The starting design is a 94-residue helical minibinder set against large ribosomal subunit protein uL6. Everything said here about structure and binding is a computed prediction, with nothing measured.

Target: MSRIGKKPIAIPEGVDVKLDGTVLTVKGPKGTLTRTLHEEVIVKVEGNEINVERPSDHKLHRALHGTTRSIIANMVEGVTNGFSKTLELVGVGYRATKSGSNLTLNVGYSHPVEITPEQGIEFEVPAQTQIIVKGIDKERVGQIASEIRAVRRPEPYKGKGIRYQGERVRRKEGKTGKK

Starting design: QERRRRLREVRAEVRRLLYELAGRFEDDDEAMRILAAGLVLLKQPARESDLEKFEEMRRILREIRRDPGGAPALFAQLAAVLAAMGMEPAYDNQ

Predicted structure:
């Protein structure tokens, strides 16, 4: 069972939380998020905290509880501060550029790959080898970043491709040192 | 339109498989965590762009049902699909 599911979630100043049945709405300085929660998880908004409880010790209830608590915490963080995910391009001639709001990737295919951002998602390209995906919905930021990485996953010999910032890419022999 | 119908059908089967396997793997804490993440994901509106990911989830879940002995590797694959959809396990020690 996840330990995350037991901690109350603080509601910061400037954030409003409304629960209507299983539909949770969280409004903050950067926007508003709404989610439908699983009906077997009990969520209570009390003062300046959100508490997530489970109806039993059954293992499914424990697992639902932990995941639900994490999602709610991310909603609060997202509408307060937002989320971002940074990707890096590795490889000679691999580059990212912006065309308006669209992301254009030149990563070894016969033509560029163009990605249009969905509502709530913004791309930044601070360098031709770096992409930042930004938004208030952590799950959407994560999925969009994952899809960009999937355009050209890191290959195991020279590590060429699109990777998350700080991602360790397992490489096959021919790198330094060890046998 | 065709993709919307296929998406509804795949998500319905994925939901049924998640509950069925939760009954079969109730003593495996990691499996239960992964299955619960899938159930939470399914409470959100479907996006047509996710059809292929739900089809992959269905394939993996069917294979877990067929071959429980191979389940640890198959659950790791399922967790990877969920993570690619932004549903990462909450492992933070805060």
């Amino acid at each position: 069972m996840s330990r995350i599911g037991k901690k109350p979630i603080a509601i910061p100043e400037g954030v409003d939380v409304k629960l209507d049945g299983t539909v949770l709405t969280v409004k903050g300085p950067k926007g508003t998020l709404t989610r439908t929660l699983h009906e077997e998880v009990i969520v209570k908004v009390e003062g300046n905290e959100i508490n997530v409880e489970r109806p039993s010790d059954h293992k499914l209830h424990r697992a639902l509880h932990g995941t639900t608590r994490s999602i709610i915490a991310n909603m609060v963080e997202g509408v307060t501060n937002g989320f971002s995910k940074t990707l890096e391009l590795v490889g000679v001639g691999y580059r990212a550029t912006k065309s308006g709001s669209n992301l254009t990737l030149n990563v070894g295919y016969s033509h560029p790959v163009e990605i249009t951002p969905e509502q709530g998602i913004e791309f930044e390209v601070p360098a031709q080898t770096q992409i930042i995906v930004k938004g208030i919905d952590k799950e959407r930021v994560g999925q969009i970043a994952s899809e960009i990485r999937a355009v050209r996953r890191p290959e195991p010999y020279k590590g060429k491709g699109i990777r998350y910032q700080g991602e360790r890419v397992r490489r096959k022999e021919g790198k330094t040192g060890k046998k | 339109q065709e993709r919307r119908r296929r998406l509804r059908e795949v998500r319905a089967e994925v939901r049924r498989l998640l509950y069925e396997l939760a009954g079969r793997f109730e003593d495996d804490d990691e499996a239960m965590r992964i299955l619960a993440a899938g159930l939470v994901l399914l409470k959100q509106p479907a996006r047509e762009s996710d059809l292929e990911k739900f089809e992959e989830m269905r394939r993996i879940l069917r294979e877990i049902r067929r071959d429980p002995g191979g389940a640890p590797a198959l659950f790791a694959q399922l967790a990877a699909v969920l993570a690619a959809m932004g549903m990462e396990p909450a492992y933070d020690n805060q």

The binder's second helix lays Met32, Ala36 and Val40 along target Lys59, Leu60, Ala63, Leu64, Thr67 and Ile71. Nearby, binder Lys43 forms a salt bridge with target Glu39. From the third helix, Asp50 hydrogen-bonds to target Gln143 and Lys53 pairs with target Glu147. Replacements are always in the binder, and each candidate is built on and compared with the current lead, initially this design.

## Candidate 1

Q: What happens with leucine in place of Gly86 and glutamine in place of Ala90, loop residues that graze target Glu139 and Gln143, and Ser2 and Ile4, respectively?

A: The predicted effect is strongly negative, and no reliable pose emerges. The larger side chains may crowd the loop.

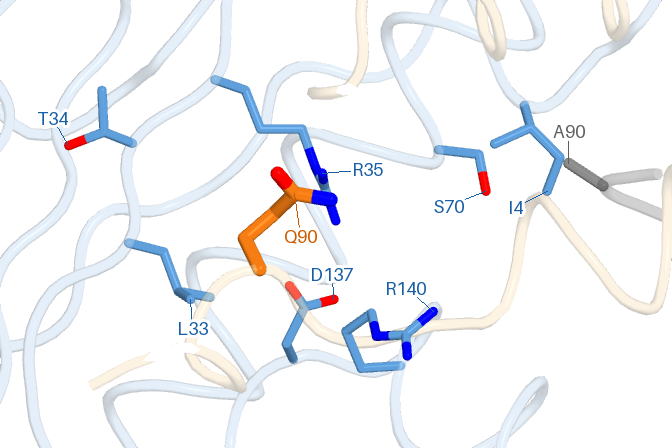
Glutamine in place of Ala90 near target Ile4 and Ser70, with the old side chain gray, the new orange and target residues blue. These views use one predicted model apiece and draw its polar contacts as dashes; some don't hold up in repeat predictions, and the text doesn't count them.

## Candidate 2

Q: What about tyrosine in place of Asp29, serine in place of Arg33 and isoleucine in place of Val40? Asp29 pairs with target Lys59, Arg33 brushes Met1 and Ala63, and Val40 rests on Thr67 and Ile71.

A: This is a poorer predicted binder. Ile40 adds target Leu64, and binder Asp27 takes over the Lys59 salt bridge. However, Asp50 loses target Gln143 and Arg47 leaves target Arg140, which may outweigh the gains.

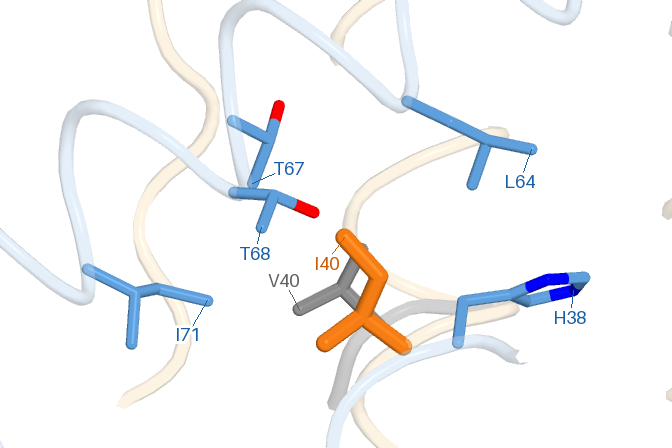
Isoleucine in place of Val40, with target Leu64, Thr67 and Ile71.

## Candidate 3

Q: How do lysine in place of Arg33, tyrosine in place of Leu39 and leucine in place of Met85 fare? All three originals touch lightly, Leu39 at target His38, Leu60 and Leu64.

A: They give a much poorer predicted binder with no dependable pose. Tyrosine may be too bulky here, though it is not tested alone.

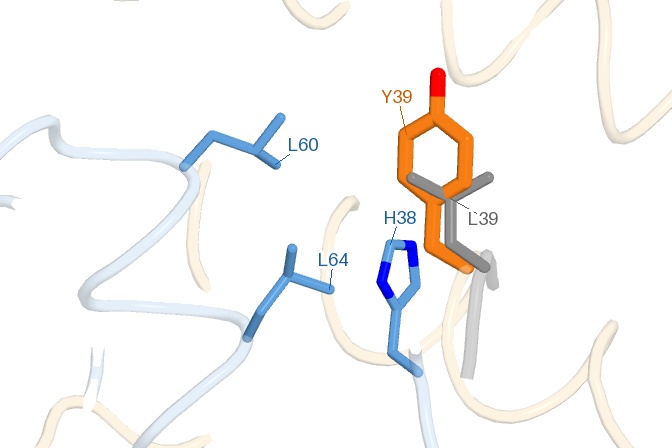
Tyrosine in place of Leu39, with target His38, Leu60 and Leu64.

## Candidate 4

Q: What if tyrosine in place of Leu39 comes with tyrosine in place of Arg47 and asparagine in place of Met85? Arg47 lies against target Arg140 despite their like charges, and Met85 skims Glu139 and Gln143.

A: The predicted effect is sharply negative, again without a trustworthy pose. Tyr39 is a shared suspect, but both candidates also replace Met85.

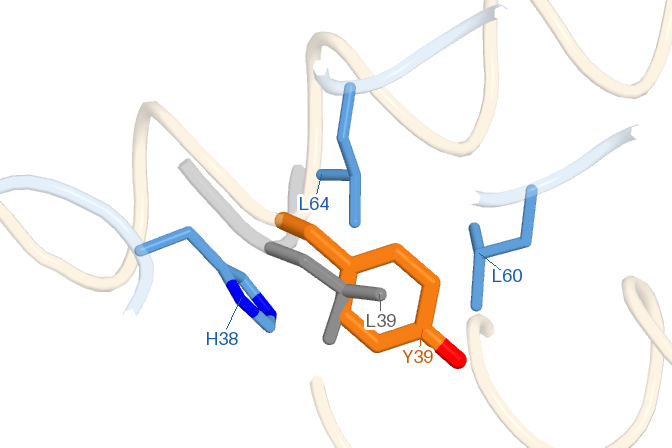
Tyrosine in place of Leu39 beside target His38, Leu60 and Leu64.

## Candidate 5

Q: What comes of proline in place of Gly86, near target Glu139 and Gln143, and leucine in place of Gln94, which has no lasting contact?

A: A far poorer predicted binder results. Pro86 meets target Arg140, the pose moves, and Arg47 and Asp50 lose their partners. The loop may need glycine's small size or flexibility.

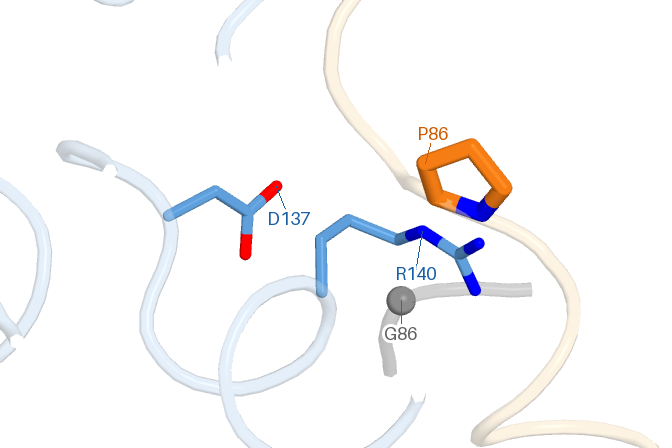
Proline in place of Gly86, with target Asp137 and Arg140.

## Candidate 6

Q: And alanine in place of Asp50, the partner of target Gln143, with glutamine in place of Asn93, which brushes target Arg3?

A: The predicted effect is heavily negative. Ala50 holds no contact, and Gln93 only grazes target Ser2 and Ile4. The missing hydrogen bond is a likely cause.

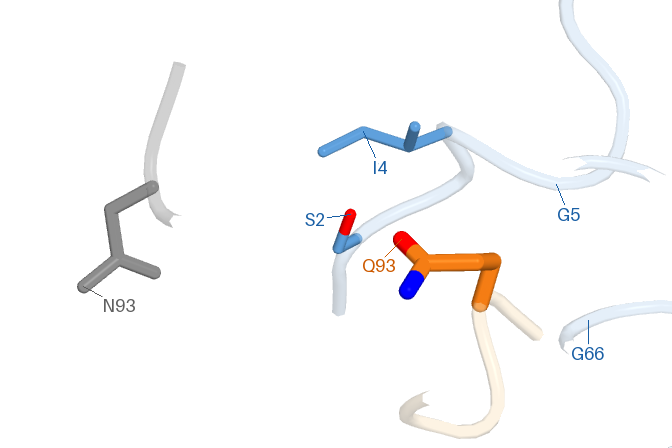
Glutamine in place of Asn93, with target Ser2, Ile4 and Gly66.

## Candidate 7

Q: What follows from proline in place of Glu26 and asparagine in place of Arg33? Glu26 just reaches target Lys59, and Arg33 skims Met1 and Ala63.

A: The predicted effect is positive, and both carry forward in the new lead. Pro26 and Asn33 still touch only lightly, so contacts do not explain the gain. Proline may stiffen the loop before the second helix.

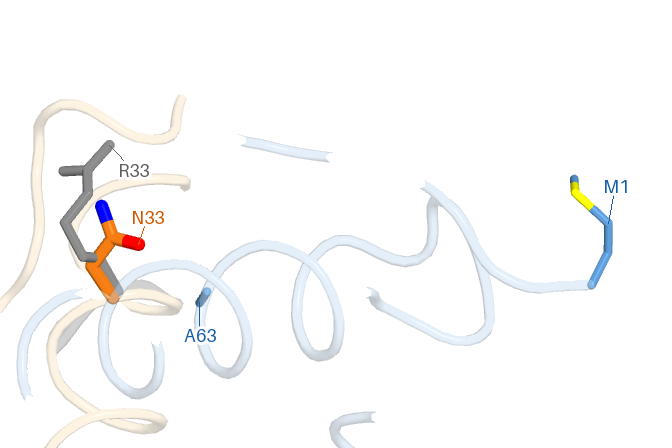
Asparagine in place of Arg33, with target Met1 and Ala63.

## Candidate 8

Q: How about threonine in place of Ala36 and phenylalanine in place of Lys43? Ala36 nestles against target Ala63 and Leu64, while Lys43 lies along Thr36 and His38 and pairs with Glu39.

A: This is a much poorer predicted binder, with no credible pose. Threonine may crowd a snug site, and phenylalanine cannot form the salt bridge.

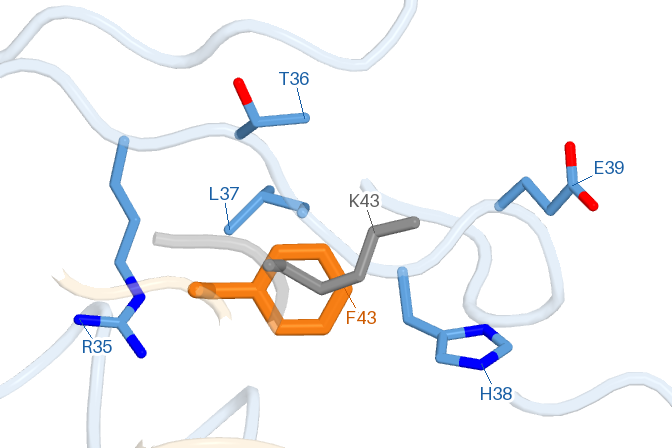
Phenylalanine in place of Lys43, with target Thr36, His38 and Glu39.

## Candidate 9

Q: What about serine in place of Val40, alanine in place of Lys43 and glutamate in place of Asp50? The originals engage target Thr67 and Ile71, Glu39, and Gln143, respectively.

A: The predicted effect is negative. Ser40's backbone bonds to target Arg35 and Ala43 keeps Thr36, but Glu50 has no stable partner. Losing the salt bridges to target Glu39 and Glu147 probably contributes.

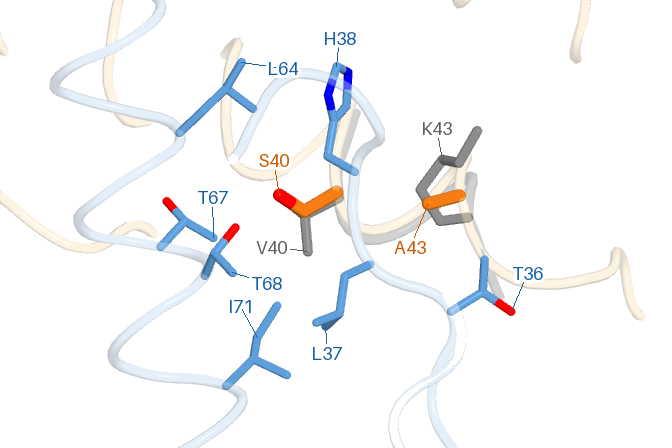
Serine in place of Val40 and alanine in place of Lys43, with target Thr36, His38, Thr67 and Ile71.

## Candidate 10

Q: Suppose glutamate in place of Asp50, which bonds to target Gln143, joins glutamate in place of Ala84, which skims Gln143 and Ser146?

A: The pair makes a poorer predicted binder. Both glutamates merely graze the target, and Lys53 again loses target Glu147. The longer acid at position 50 may disturb this polar patch.

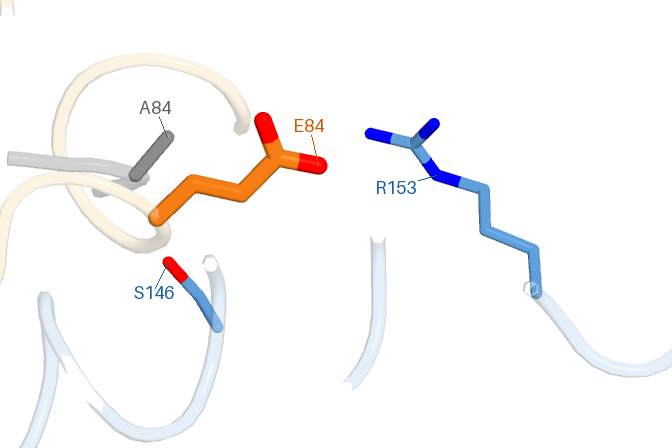
Glutamate in place of Ala84, with target Ser146 and Arg153.

## Candidate 11

Q: What happens with threonine in place of Val10, glutamate in place of Pro26 and arginine in place of Asn33? Val10 has no regular contact, while the others brush target Lys59 and Ala63.

A: The predicted effect is negative, although contacts hardly change. This fits a benefit from Pro26, Asn33 or both, but Thr10 could also matter.

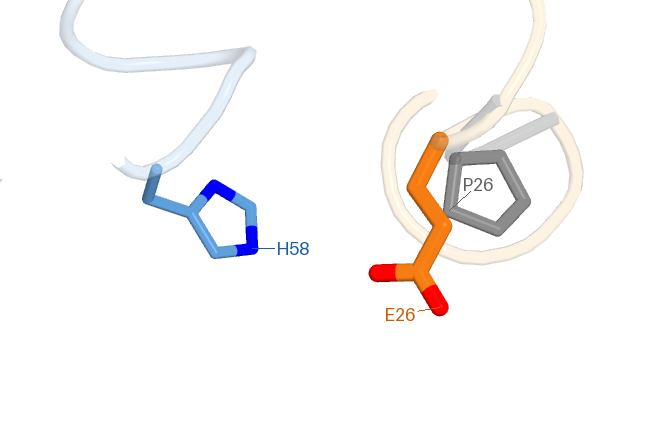
Glutamate in place of Pro26, with target His58.

## Candidate 12

Q: How do histidine in place of Tyr19 and glutamine in place of Asp29 fare? Tyr19 bonds to target His38 and rests on Leu60, and Asp29 pairs with Lys59.

A: The predicted effect is roughly neutral, so the current lead stays. His19 loses both contacts, while Gln29 lies against target Lys59 and bonds to its backbone, perhaps compensating.

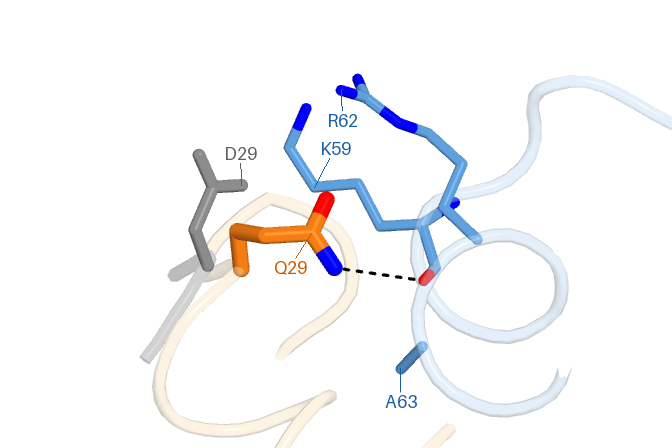
Glutamine in place of Asp29, with target Lys59, Arg62 and Ala63.

## Candidate 13

Q: What of glutamate in place of Pro26, glutamate in place of Asp50 and tyrosine in place of Glu88? Pro26 grazes target Lys59, Asp50 bonds to Gln143, and Glu88 has no lasting partner.

A: A far poorer predicted binder emerges. Glu26 leans on target Lys59, but Glu50 and Tyr88 hold nothing and the pose moves. Lys53 once more loses target Glu147, casting further suspicion on Glu50.

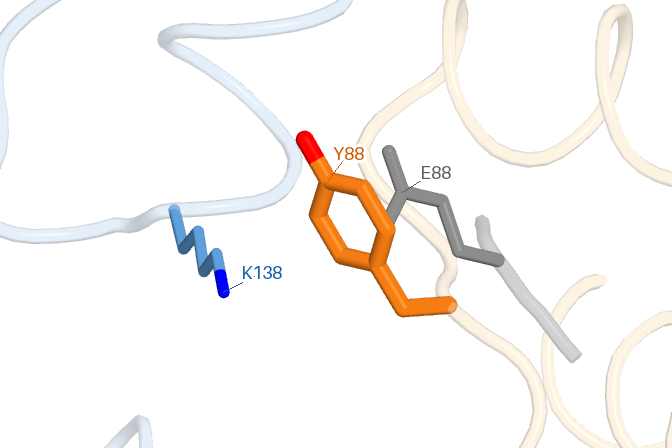
Tyrosine in place of Glu88, with target Lys138.

## Candidate 14

Q: And histidine in place of Asp29, the partner of target Lys59, with alanine in place of Val40, which sits on target Thr67 and Ile71?

A: Predicted binding is about unchanged, and the current lead remains. His29 makes no stable contact, suggesting that salt bridge is dispensable. Ala40's backbone bonds to target Arg35, possibly offsetting lost packing, and binder Gln44 trades its bond to target Thr36 for Glu139.

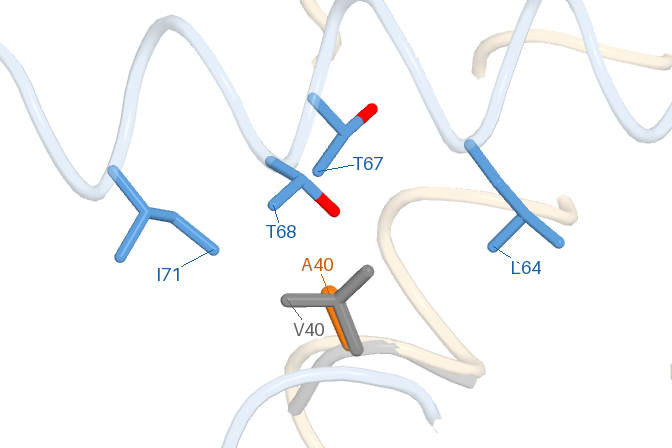
Alanine in place of Val40, with target Leu64, Thr67 and Ile71.

## Candidate 15

Q: What comes of histidine in place of Tyr19, proline in place of Ala84 and glycine in place of Asn93? Tyr19 engages target His38 and Leu60, Ala84 skims Gln143 and Ser146, and Asn93 brushes Arg62.

A: The predicted effect is strongly negative. The pose changes, His19 and Gly93 hold no contacts, and Asp50 and Lys53 lose their partners. Since His19 is tolerated in candidate 12, proline distorting the fourth helix is a plausible cause.

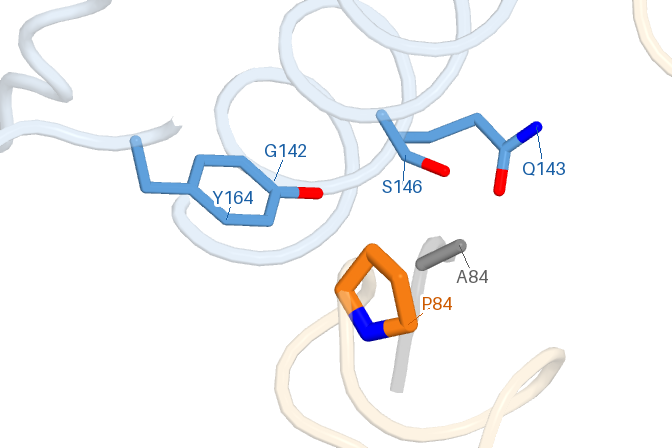
Proline in place of Ala84, with target Gly142, Gln143 and Ser146.

## Candidate 16

Q: How about valine in place of Gln44, serine in place of Ala84 and glutamine in place of Met87? Gln44 lies on target Arg35 and bonds to Thr36's backbone, Ala84 grazes Gln143 and Ser146, and Met87 rests on Ile71.

A: This is a much poorer predicted binder, lacking a reliable pose. Valine's side chain cannot hydrogen-bond and glutamine is a polar match for isoleucine, so either may be responsible.

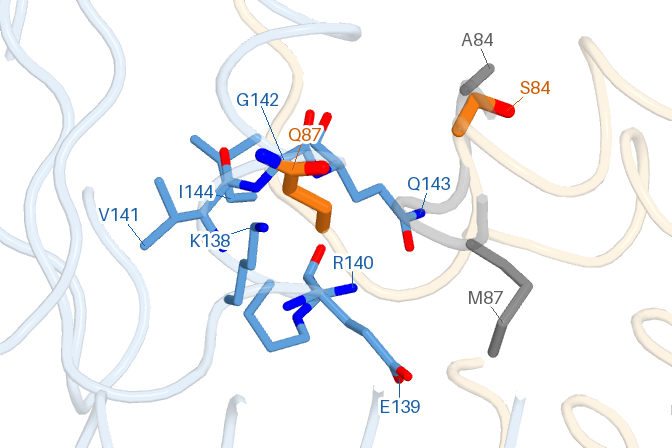
Glutamine in place of Met87 and serine in place of Ala84, with target Glu139, Arg140 and Gln143.

## Candidate 17

Q: What follows from aspartate in place of Glu30, asparagine in place of Gln44 and valine in place of Ala90? Glu30 has no regular contact, Gln44 engages target Arg35 and Thr36, and Ala90 now rests on Gly66.

A: The result is a better predicted binder, and all three are kept. Asn44 hydrogen-bonds to target Arg35 and Glu139, Val90 settles on Thr67, and Val40's backbone bonds to Arg35. Asp30 stays unengaged. The shorter amide and added nonpolar surface may both help, though neither is isolated.

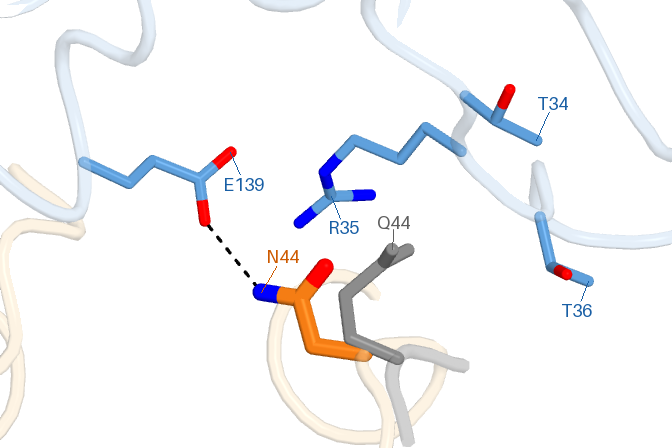
Asparagine in place of Gln44, with target Arg35, Thr36 and Glu139.

## What the target wants

Candidate 17 is the best overall, a far better predicted binder than the start, with a confidently modelled interface. It carries Pro26, Asp30, Asn33, Asn44 and Val90.

Final design: QERRRRLREVRAEVRRLLYELAGRFPDDDDAMNILAAGLVLLKNPARESDLEKFEEMRRILREIRRDPGGAPALFAQLAAVLAAMGMEPVYDNQ

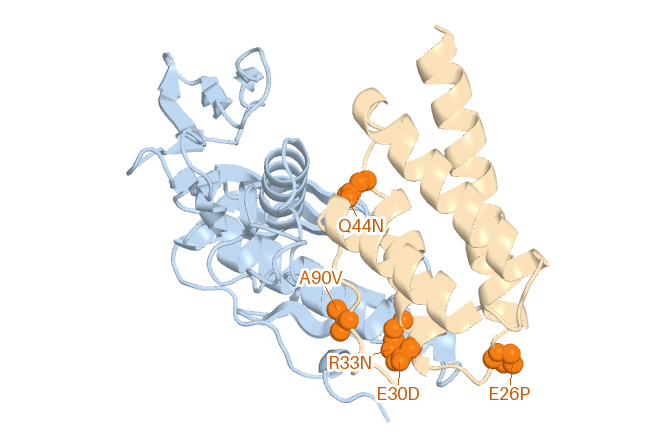
The final complex, with the target pale blue, the binder pale orange and side chains that differ from the start as orange spheres.

The predictions favor nonpolar binder residues over target Leu60, Ala63, Leu64, Thr67 and Ile71: Met32, a small Ala36, Leu39, valine or alanine at 40, Met87 and Val90. Around these they favor polar partners: Lys43 and Arg15 for target Glu39, Asn44 for Arg35 and Glu139, a short Asp50 for Gln143, and Lys53 for Glu147. Binder Tyr19 and Asp29 appear more negotiable.

The predictions disfavor candidates with tyrosine at binder position 39, glutamate or alanine at 50, or changes across 84 to 87. Because replacements always come in groups, each of these preferences remains an inference.